Substitutions in a minibinder against a RecO N-terminal domain protein

A phenylalanine on a target loop lay between two binder helices, touched by a tyrosine from one and an isoleucine from the other. It belonged to the DNA replication/recombination mediator RecO N-terminal domain-containing protein from the Parcubacteria group. All structures and binding outcomes here were computed predictions, not measurements.

The target sequence: MHNIYNTEGIVLSSFGVGEANKFFHIFTRELGLIQATAQSVRELKSKNRYGLQDFSVSDFSLVRGRDIWRITNVLSQENLFFLFNPTSSFSQDFSEPDFSTAQRVEPLKSPAQKNLKQRKVKLSAIVNIFSLLKQFIHGEEKNEELFDIVFNAIDFLKNNNLKEEELEGFDLLVKMRILNNLGYFNEKSQKEIFLEFFKTDVLNKKSIKKINLIKKEVLREINNSLEDTHLL

The starting 86-residue minibinder, our first incumbent: MTLEEIKKKYREKMSQPMSEAEKYQLYLDLMEEAFEFAREQGLDLSKLDKAAEFYGDNIPEYVMDDSFPKMIETILDILEEELKKR

Predicted structure:
């Protein structure tokens, strides 16, 4: 008598020994942050194994075991590795091209080089978000508001390029919103200058620029709130 | 930085266990360093540019176990071949 639970989720990381005993941290809309297992990634149909890659956004079917969730089905929606490439998709079955036939490019003009900085910036942003979730979420409680905060941040990264200075403000703003949702701030530590940043649906370059202007104050408030809870 | 130093750096990093995110970061670091090296040496960028486009579009495949070392070595081989042609 096992109830099947269905939820959208993001694979934050995986761990374990080989394919037979692989475990996943999955941040889900319906079940919060869960730990789940799949008996063998190879035993899932081959298309479905991409839905268990790190950074995959997938629809999961799950059964609750004694101590851990068990994945019974996975359907890949997208992989966040692709979000930073405008033409990217999961690879079709094809061979590597012969690079020796590449069209000549002048030493100072490389089209693909232009994207590298943005890919590094956006990867750093996503890794930081996932690290925050793993560090600060305790328990398996549904938190749909937090899921929306994270998805809004990812959606912003889909639609915007960031300079490195803007990345710092982005990381700080998202960190504040995650920590606020999780209860690490109380009202007396939230002054008027912080209130506008706690709205989860307002994420734009103006907000990023504003928080960068007061980053020392924000960092001090974060540190004070974490020291009060004995979390650093 | 010399080509031999670049090869040593990335081969040492590949010898350590890595998550798929860490593999992607290593690829991005190598591509950035490879373009800078090639530019500093005045090398033709055509093969690197095509490799960056192809691998960038196919990263989920190439951060999987067996494909990742091959991708890194292919990028290093491109640099070596272009350096020898000068």
């Amino acid at each position: 008598m096992h109830n099947i639970y269905n939820t959208e989720g993001i694979v934050l990381s995986s761990f374990g020994v080989g394919e037979a005993n692989k475990f996943f941290h999955i941040f889900t809309r319906e079940l919060g942050l869960i730990q789940a297992t799949a008996q063998s990634v190879r035993e899932l149909k081959s298309k479905n194994r991409y839905g268990l890659q790190d950074f995959s956004v997938s629809d999961f079917s799950l059964v609750r075991g004694r101590d851990i969730w068990r994945i019974t089905n996975v359907l890949s929606q997208e992989n966040l590795f692709f979000l930073f490439n405008p033409t990217s998709s999961f690879s079709q079955d094809f061979s590597e091209p012969d690079f020796s036939t590449a069209q000549r490019v002048e030493p100072l003009k490389s089209p693909a080089q232009k994207n590298l900085k943005q890919r590094k910036v956006k990867l750093s942003a996503i890794v930081n978000i996932f690290s925050l979730l793993k560090q600060f979420i305790h328990g398996e409680e549904k938190n749909e508001e937090l899921f929306d905060i994270v998805f809004n941040a990812i959606d912003f990264l889909k639609n915007n390029n960031l300079k490195e200075e803007e990345l710092e403000g982005f990381d700080l703003l998202v960190k504040m919103r995650i920590l606020n949702n999780l209860g690490y701030f109380n009202e007396k530590s939230q002054k008027e200058i912080f209130l506008e940043f706690f709205k989860t649906d307002v994420l734009n370059k103006k907000s990023i620029k504003k928080i960068n202007l007061i980053k020392k104050e924000v960092l001090r408030e974060i540190n004070n709130s974490l020291e009060d809870t004995h979390l650093l | 930085m010399t080509l031999e130093e670049i090869k040593k750096k990335y081969r040492e990093k590949m010898s350590q266990p890595m998550s798929e995110a860490e593999k992607y970061q290593l690829y991005l670091d190598l591509m950035e360093e490879a373009f800078e090296f090639a530019r500093e040496q005045g090398l033709d960028l055509s093969k690197l540019d095509k490799a960056a486009e192809f691998y960038g579009d196919n990263i989920p495949e190439y951060v999987m176990d067996d494909s990742f070392p091959k991708m890194i070595e292919t990028i290093l081989d491109i640099l070596e071949e272009e350096l020898k042609k000068r």

Round 1. The p.Lys50Gly + p.Ala52Glu + p.Tyr55Phe variant, modelled with the target, was seemingly a weaker binder. In binder helix 3, Lys50 had rested against target Phe99 and Ala102, and Tyr55 had hydrogen-bonded to target Glu96. Gly50 and Glu52 found no lasting partner, while Phe55, lacking the hydroxyl, met target Ala112 in a shifted pose. No single substitution could be blamed, and the starting design stayed.

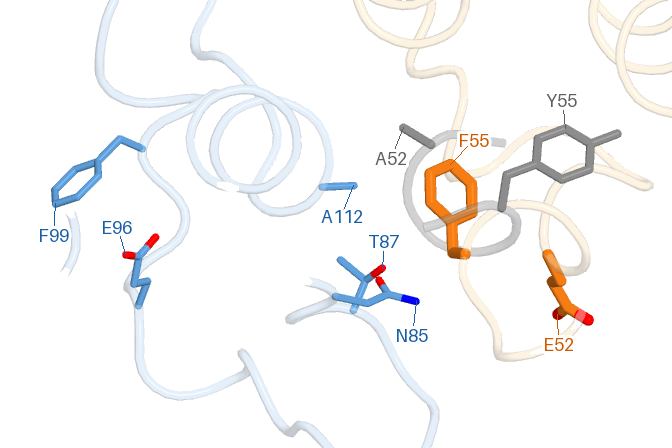
Binder p.Tyr55Phe + p.Ala52Glu, old side chains gray and new ones orange, with target Glu96, Phe99 and Ala112 in blue. These views use one predicted model apiece and draw its polar contacts as dashes; the text goes by what most predictions agree on, which may be fewer bonds.

Round 2. The thing to know about p.Phe35Tyr was that it strengthened the predicted interaction. Both rings, on binder helix 2, lay against target Gln113 and Leu116. A hydroxyl may have suited that partly polar patch, though no new contact explained the gain. This variant became the incumbent.

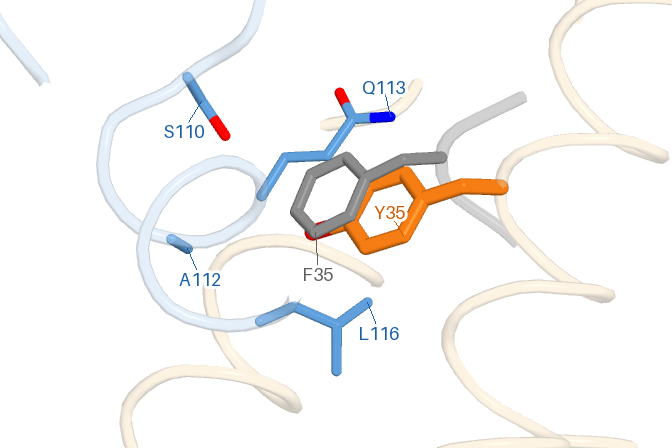
Binder p.Phe35Tyr with target Gln113 and Leu116.

Round 3. So, p.Glu20Tyr + p.Leu28Tyr + p.Asp57Val versus the incumbent: the variant was predicted to bind far more weakly. On binder helix 2, Tyr20 traded hydrogen bonds with target Asp54 for one with target Lys22, and Tyr28 additionally reached target Phe81. On helix 3, valine could not keep Asp57's salt bridge to target Arg119. The pose moved, the new contacts apparently failed to compensate, and the set was dropped.

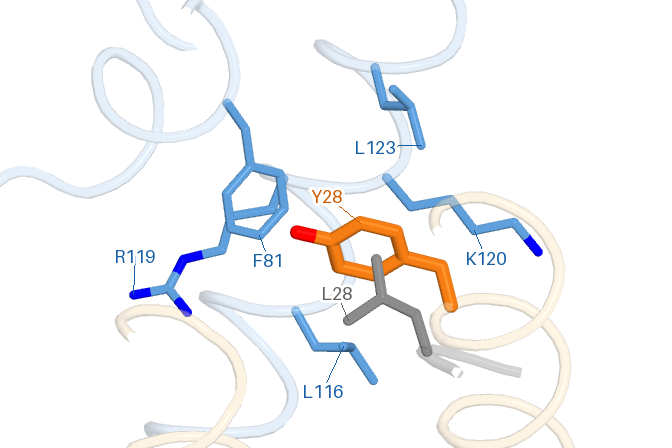
Binder p.Leu28Tyr with target Phe81, Leu116, Arg119, Lys120 and Leu123.

Round 4. In the model, p.Ala21Val rendered the binder stickier toward the target. Alanine at this helix 2 position had touched only target Phe55, whereas valine also reached target Asp54 and Phe81, our loop phenylalanine. Its branched side chain probably filled spare room beside the rings. It was carried forward.

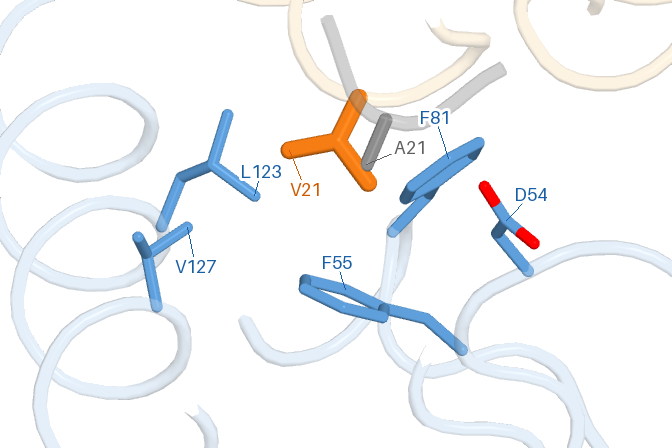
Binder p.Ala21Val with target Asp54, Phe55 and Phe81.

Round 5. Predicted affinity for p.Pro60Ser: improved. On binder helix 3, serine kept proline's backbone hydrogen bond to target Gln53 and its contact with target Phe82, but let go of Phe81. Neighbouring binder Glu61 settled against target Tyr50, and binder Glu32 gained a salt bridge to target Lys117. Removing the rigid ring perhaps let the backbone seat better. Serine joined the incumbent.

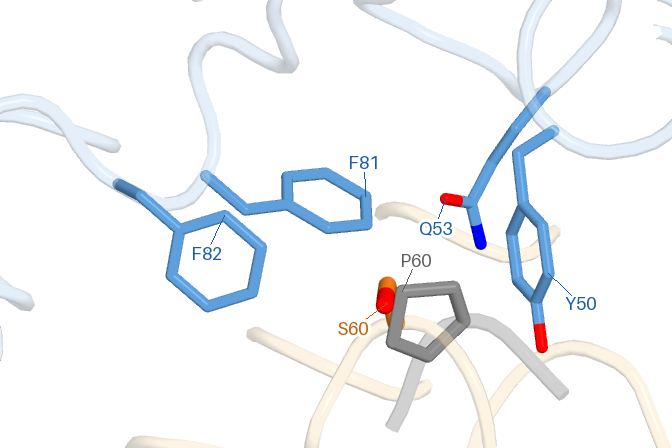
Binder p.Pro60Ser with target Tyr50, Gln53, Phe81 and Phe82.

Round 6. Modelled in the complex, p.Lys50Glu + p.Ala52Gly + p.Gly56Ala appeared to be a stronger binder. Of these helix 3 residues, only Ala56 held a steady contact, leaning on target Arg119 where glycine had made a backbone hydrogen bond. Nearby, binder Glu53 gained a salt bridge to that arginine and a hydrogen bond to target Asn115, although the bridge to target Lys117 disappeared. The credit could not be divided, and all three were kept.

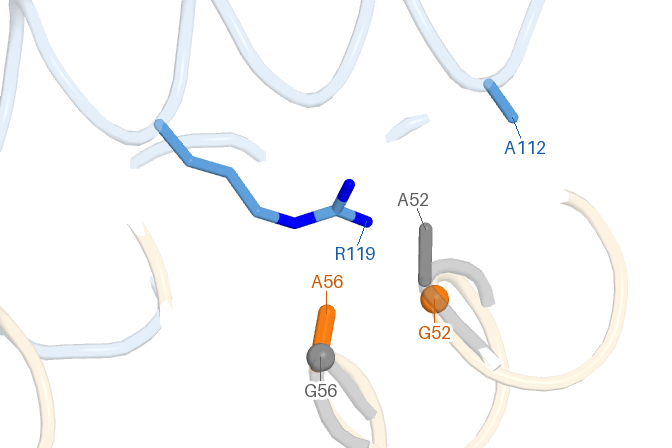
Binder p.Gly56Ala + p.Ala52Gly with target Ala112 and Arg119.

Round 7. What mattered about p.Met64Phe was that it greatly weakened the computed interaction. Binder Met64, on helix 3, had nestled against target loop residues Arg49, Tyr50 and Gln53. Phenylalanine held none of them, the pose shifted, and binder Glu61 lost target Tyr50. A rigid ring presumably could not follow the surface as flexible methionine did. The incumbent stood.

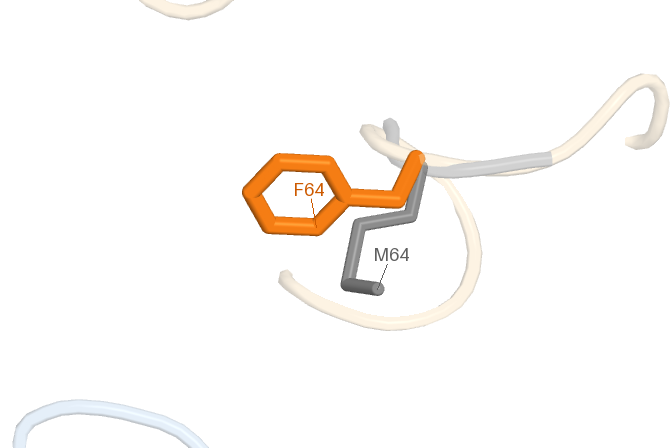
Binder p.Met64Phe, the old binder laid onto the new pose, with no target residue close enough to draw.

Round 8. Then p.Met64Ser against the incumbent: the variant was expected to bind much less tightly. Serine also lost the target loop, and the binder took a different pose. With both a small polar group and an aromatic one failing, methionine's combination of reach, flexibility and hydrophobicity seemed to matter, and it stayed.

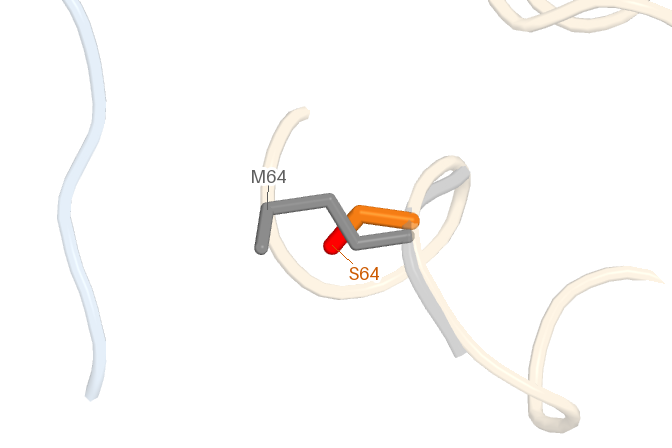
Binder p.Met64Ser, the old binder laid onto the new pose, with no target residue in drawing range.

Round 9. The substitution p.Asp66Glu left the modelled binder no more or less sticky. Neither acid engaged the target from this binder loop, so an extra methylene with the same charge plausibly changed little. The incumbent kept its aspartate.

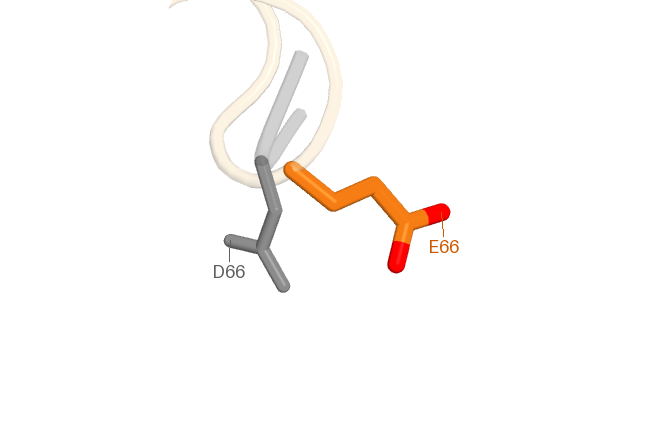
Binder p.Asp66Glu, with no target residue near enough to draw.

Round 10. Predicted affinity for p.Glu20Leu + p.Asp29Trp + p.Ala56Tyr: severely compromised. The set removed the acid beside target Asp54 and a salt-bridge partner of target Lys120, and put a large ring where alanine had met target Arg119. The variant could not be placed reliably, so the cause remained unresolved, and it was discarded.

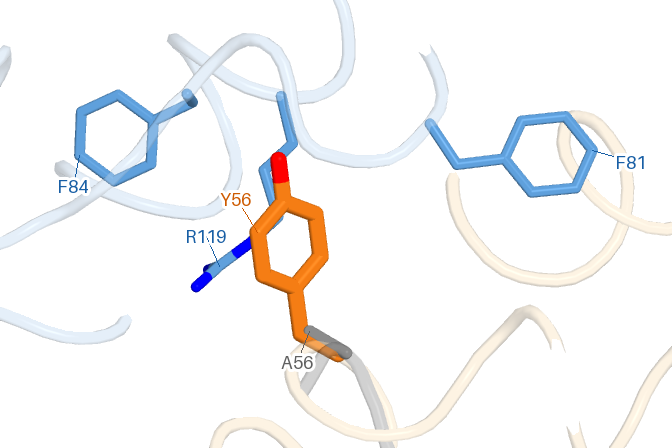
Binder p.Ala56Tyr, laid onto the earlier design's pose, with target Phe81, Phe84 and Arg119.

Round 11. The p.Glu20Met variant, as modelled, seemed a far weaker binder. Glu20 had sat close to target Asp54, a like charge, so a neutral replacement might have looked helpful. Methionine still touched target Gln53 and Asp54 but lost the hydrogen bond to the Asp54 backbone, and binder Asp57 parted from target Arg119. Any relief from repulsion apparently counted for less, and glutamate remained.

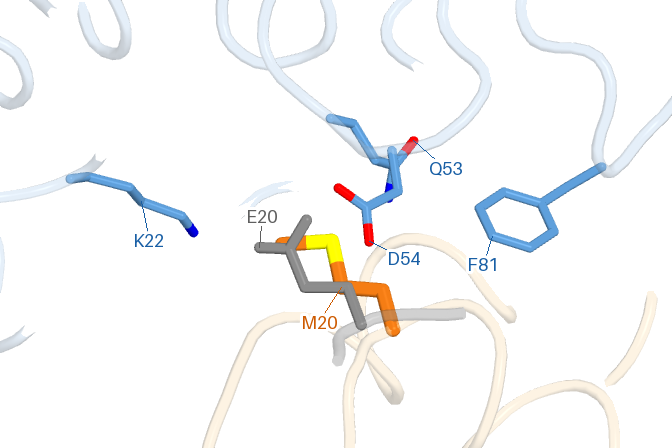
Binder p.Glu20Met with target Lys22, Gln53, Asp54 and Phe81.

Round 12. The point about p.Glu20His was that it sharply weakened the predicted interaction. Histidine kept the hydrogen bond to the target Asp54 backbone and even reached target Phe81, so that bond alone could not explain glutamate's advantage. Losses elsewhere may have contributed: binder Asp57, Ser60 and Met64 released target Arg119, Tyr50 and Arg49, respectively. The incumbent held.

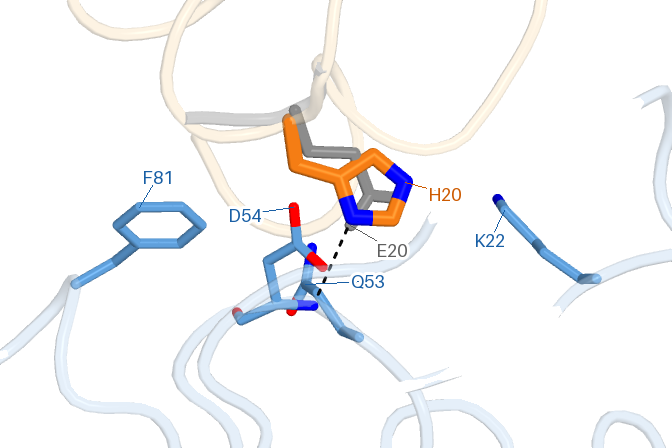
Binder p.Glu20His with target Lys22, Gln53, Asp54 and Phe81.

Round 13. So, p.Glu32Asn + p.Ser60Gln + p.Val63Trp versus the incumbent: computed binding was far weaker. Binder Glu32 had paired with target Lys120, a salt bridge that neutral asparagine could not make. Ser60 had fitted among target Tyr50, Gln53 and Phe82, while Val63 had only grazed the target. No trustworthy pose emerged to show the new contacts, and the set was rejected.

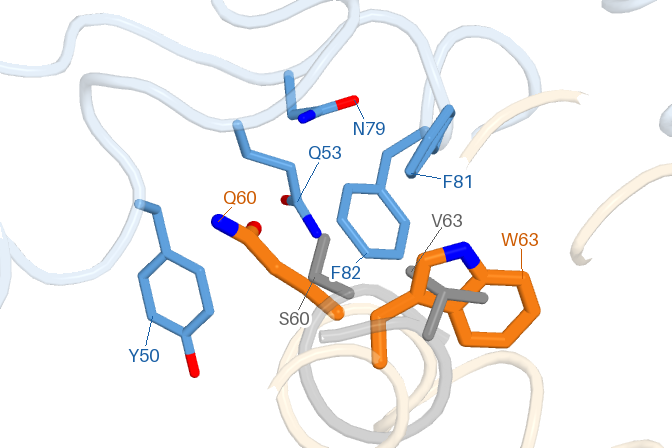
Binder p.Ser60Gln + p.Val63Trp, laid onto the earlier design's pose, with target Tyr50, Gln53, Phe81 and Phe82.

Round 14. Alone, p.Val63Trp rendered the binder far less sticky in the prediction. Valine, on helix 3, had merely brushed target Gln53 and Phe81, yet tryptophan was enough to leave the pose uncertain. Light contact apparently did not mean room for an indole. Valine stayed.

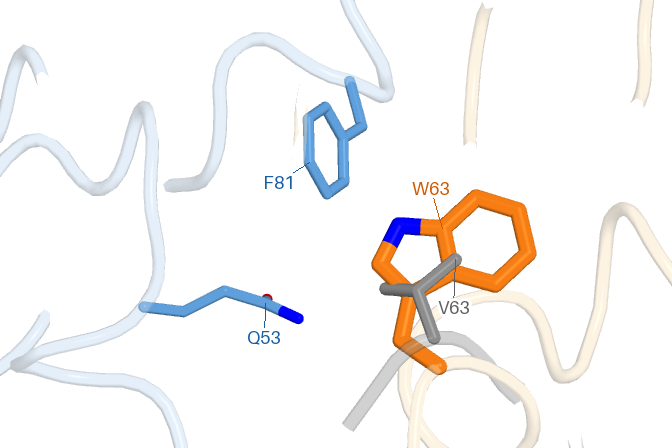
Binder p.Val63Trp, laid onto the earlier design's pose, with target Gln53 and Phe81.

Round 15. Expected affinity for p.Val63Lys: badly compromised. Lysine found no stable partner, and binder Tyr24 lost its hydrogen bond to the target Phe81 backbone. A new backbone hydrogen bond from binder Ala56 to target Asn85 did not rescue the variant. Position 63 seemed to prefer something compact and nonpolar, and the incumbent remained.

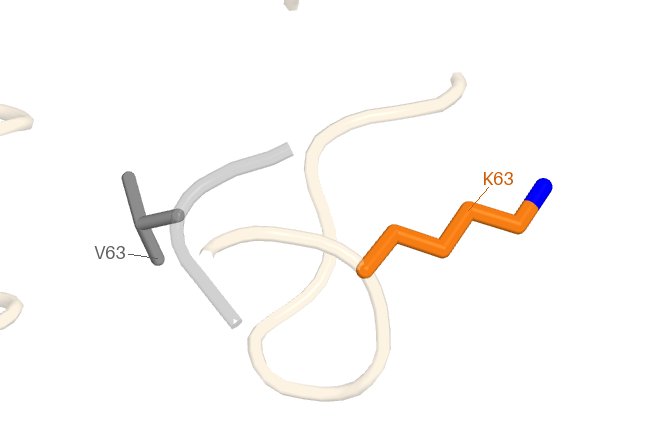
Binder p.Val63Lys, the old binder laid onto the new pose, with no target residue close enough to draw.

Round 16. Modelled with the target, p.Tyr24Arg looked a much weaker binder. From helix 2, Tyr24 had lain against target Phe81 and Leu123 while hydrogen-bonding to the Phe81 backbone. Arginine retained only the packing with Phe81, and binder Glu53 and Asp57 lost bonds to target Asn115 and Arg119, respectively. A flexible cation was probably a poor match for this hydrophobic patch, and tyrosine was retained.

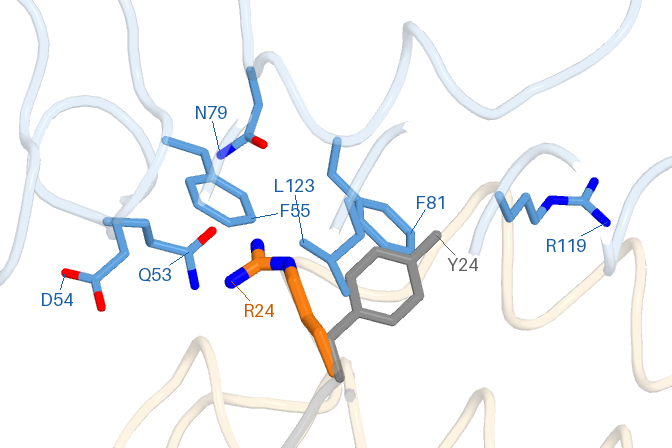
Binder p.Tyr24Arg with target Phe55, Phe81, Arg119 and Leu123.

Round 17. The thing to know about p.Leu28Ser + p.Met31Leu + p.Glu61Phe was that it greatly weakened the modelled interaction. Binder Leu28 had covered target Leu116, Arg119, Lys120 and Leu123, binder Met31 had shared Leu116, and binder Glu61 had hydrogen-bonded to target Tyr50. Losing nonpolar bulk and a hydrogen-bond acceptor may have hurt, but without a dependable pose or single substitutions, the cause stayed open. None was kept.

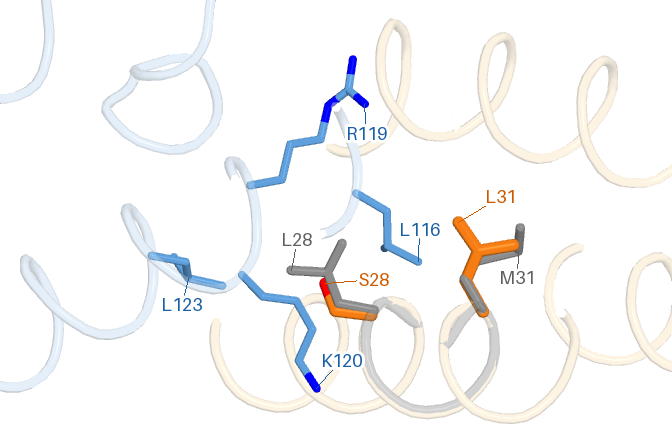
Binder p.Leu28Ser + p.Met31Leu, laid onto the earlier design's pose, with target Leu116, Arg119, Lys120 and Leu123.

The best design overall was the incumbent from round 6, carrying p.Ala21Val + p.Phe35Tyr + p.Lys50Glu + p.Ala52Gly + p.Gly56Ala + p.Pro60Ser. It was predicted to bind far better than the start, with a confidently modelled interface.

Its sequence: MTLEEIKKKYREKMSQPMSEVEKYQLYLDLMEEAYEFAREQGLDLSKLDEAGEFYADNISEYVMDDSFPKMIETILDILEEELKKR

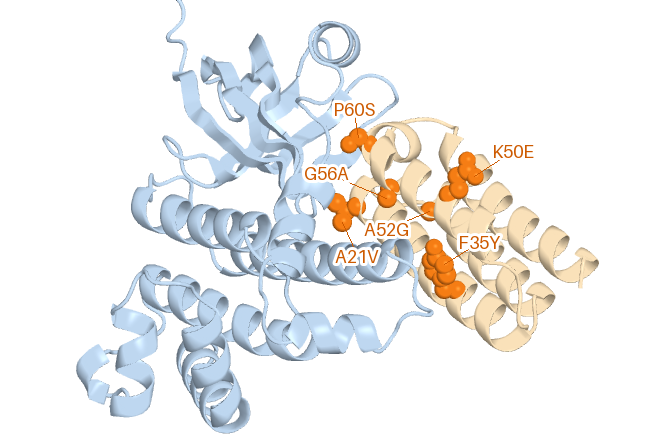
The whole final complex, target pale blue and binder pale orange, with side chains that differ from the start as orange spheres.

So what did this target want? On binder helix 2, the predictions favored Val21, Tyr24 and Leu28 across the hydrophobic surface of target Phe55, Phe81, Leu116 and Leu123, flanked by glutamate at position 20 and tyrosine at 35. The favored design also set acids against the target's basic helix: binder Asp29 and Glu32 at Lys120, and binder Glu53 and Asp57 at Arg119, beside a small binder Ala56. Toward the target loop holding Tyr50 and Gln53, it presented a small polar Ser60, a hydrogen-bonding Glu61 and a long, flexible Met64.

The predictions argued against replacing binder Glu20 merely because it faced another acid, putting arginine at 24, exchanging Met64 for a ring or a short polar group, and adding bulk or positive charge at 63.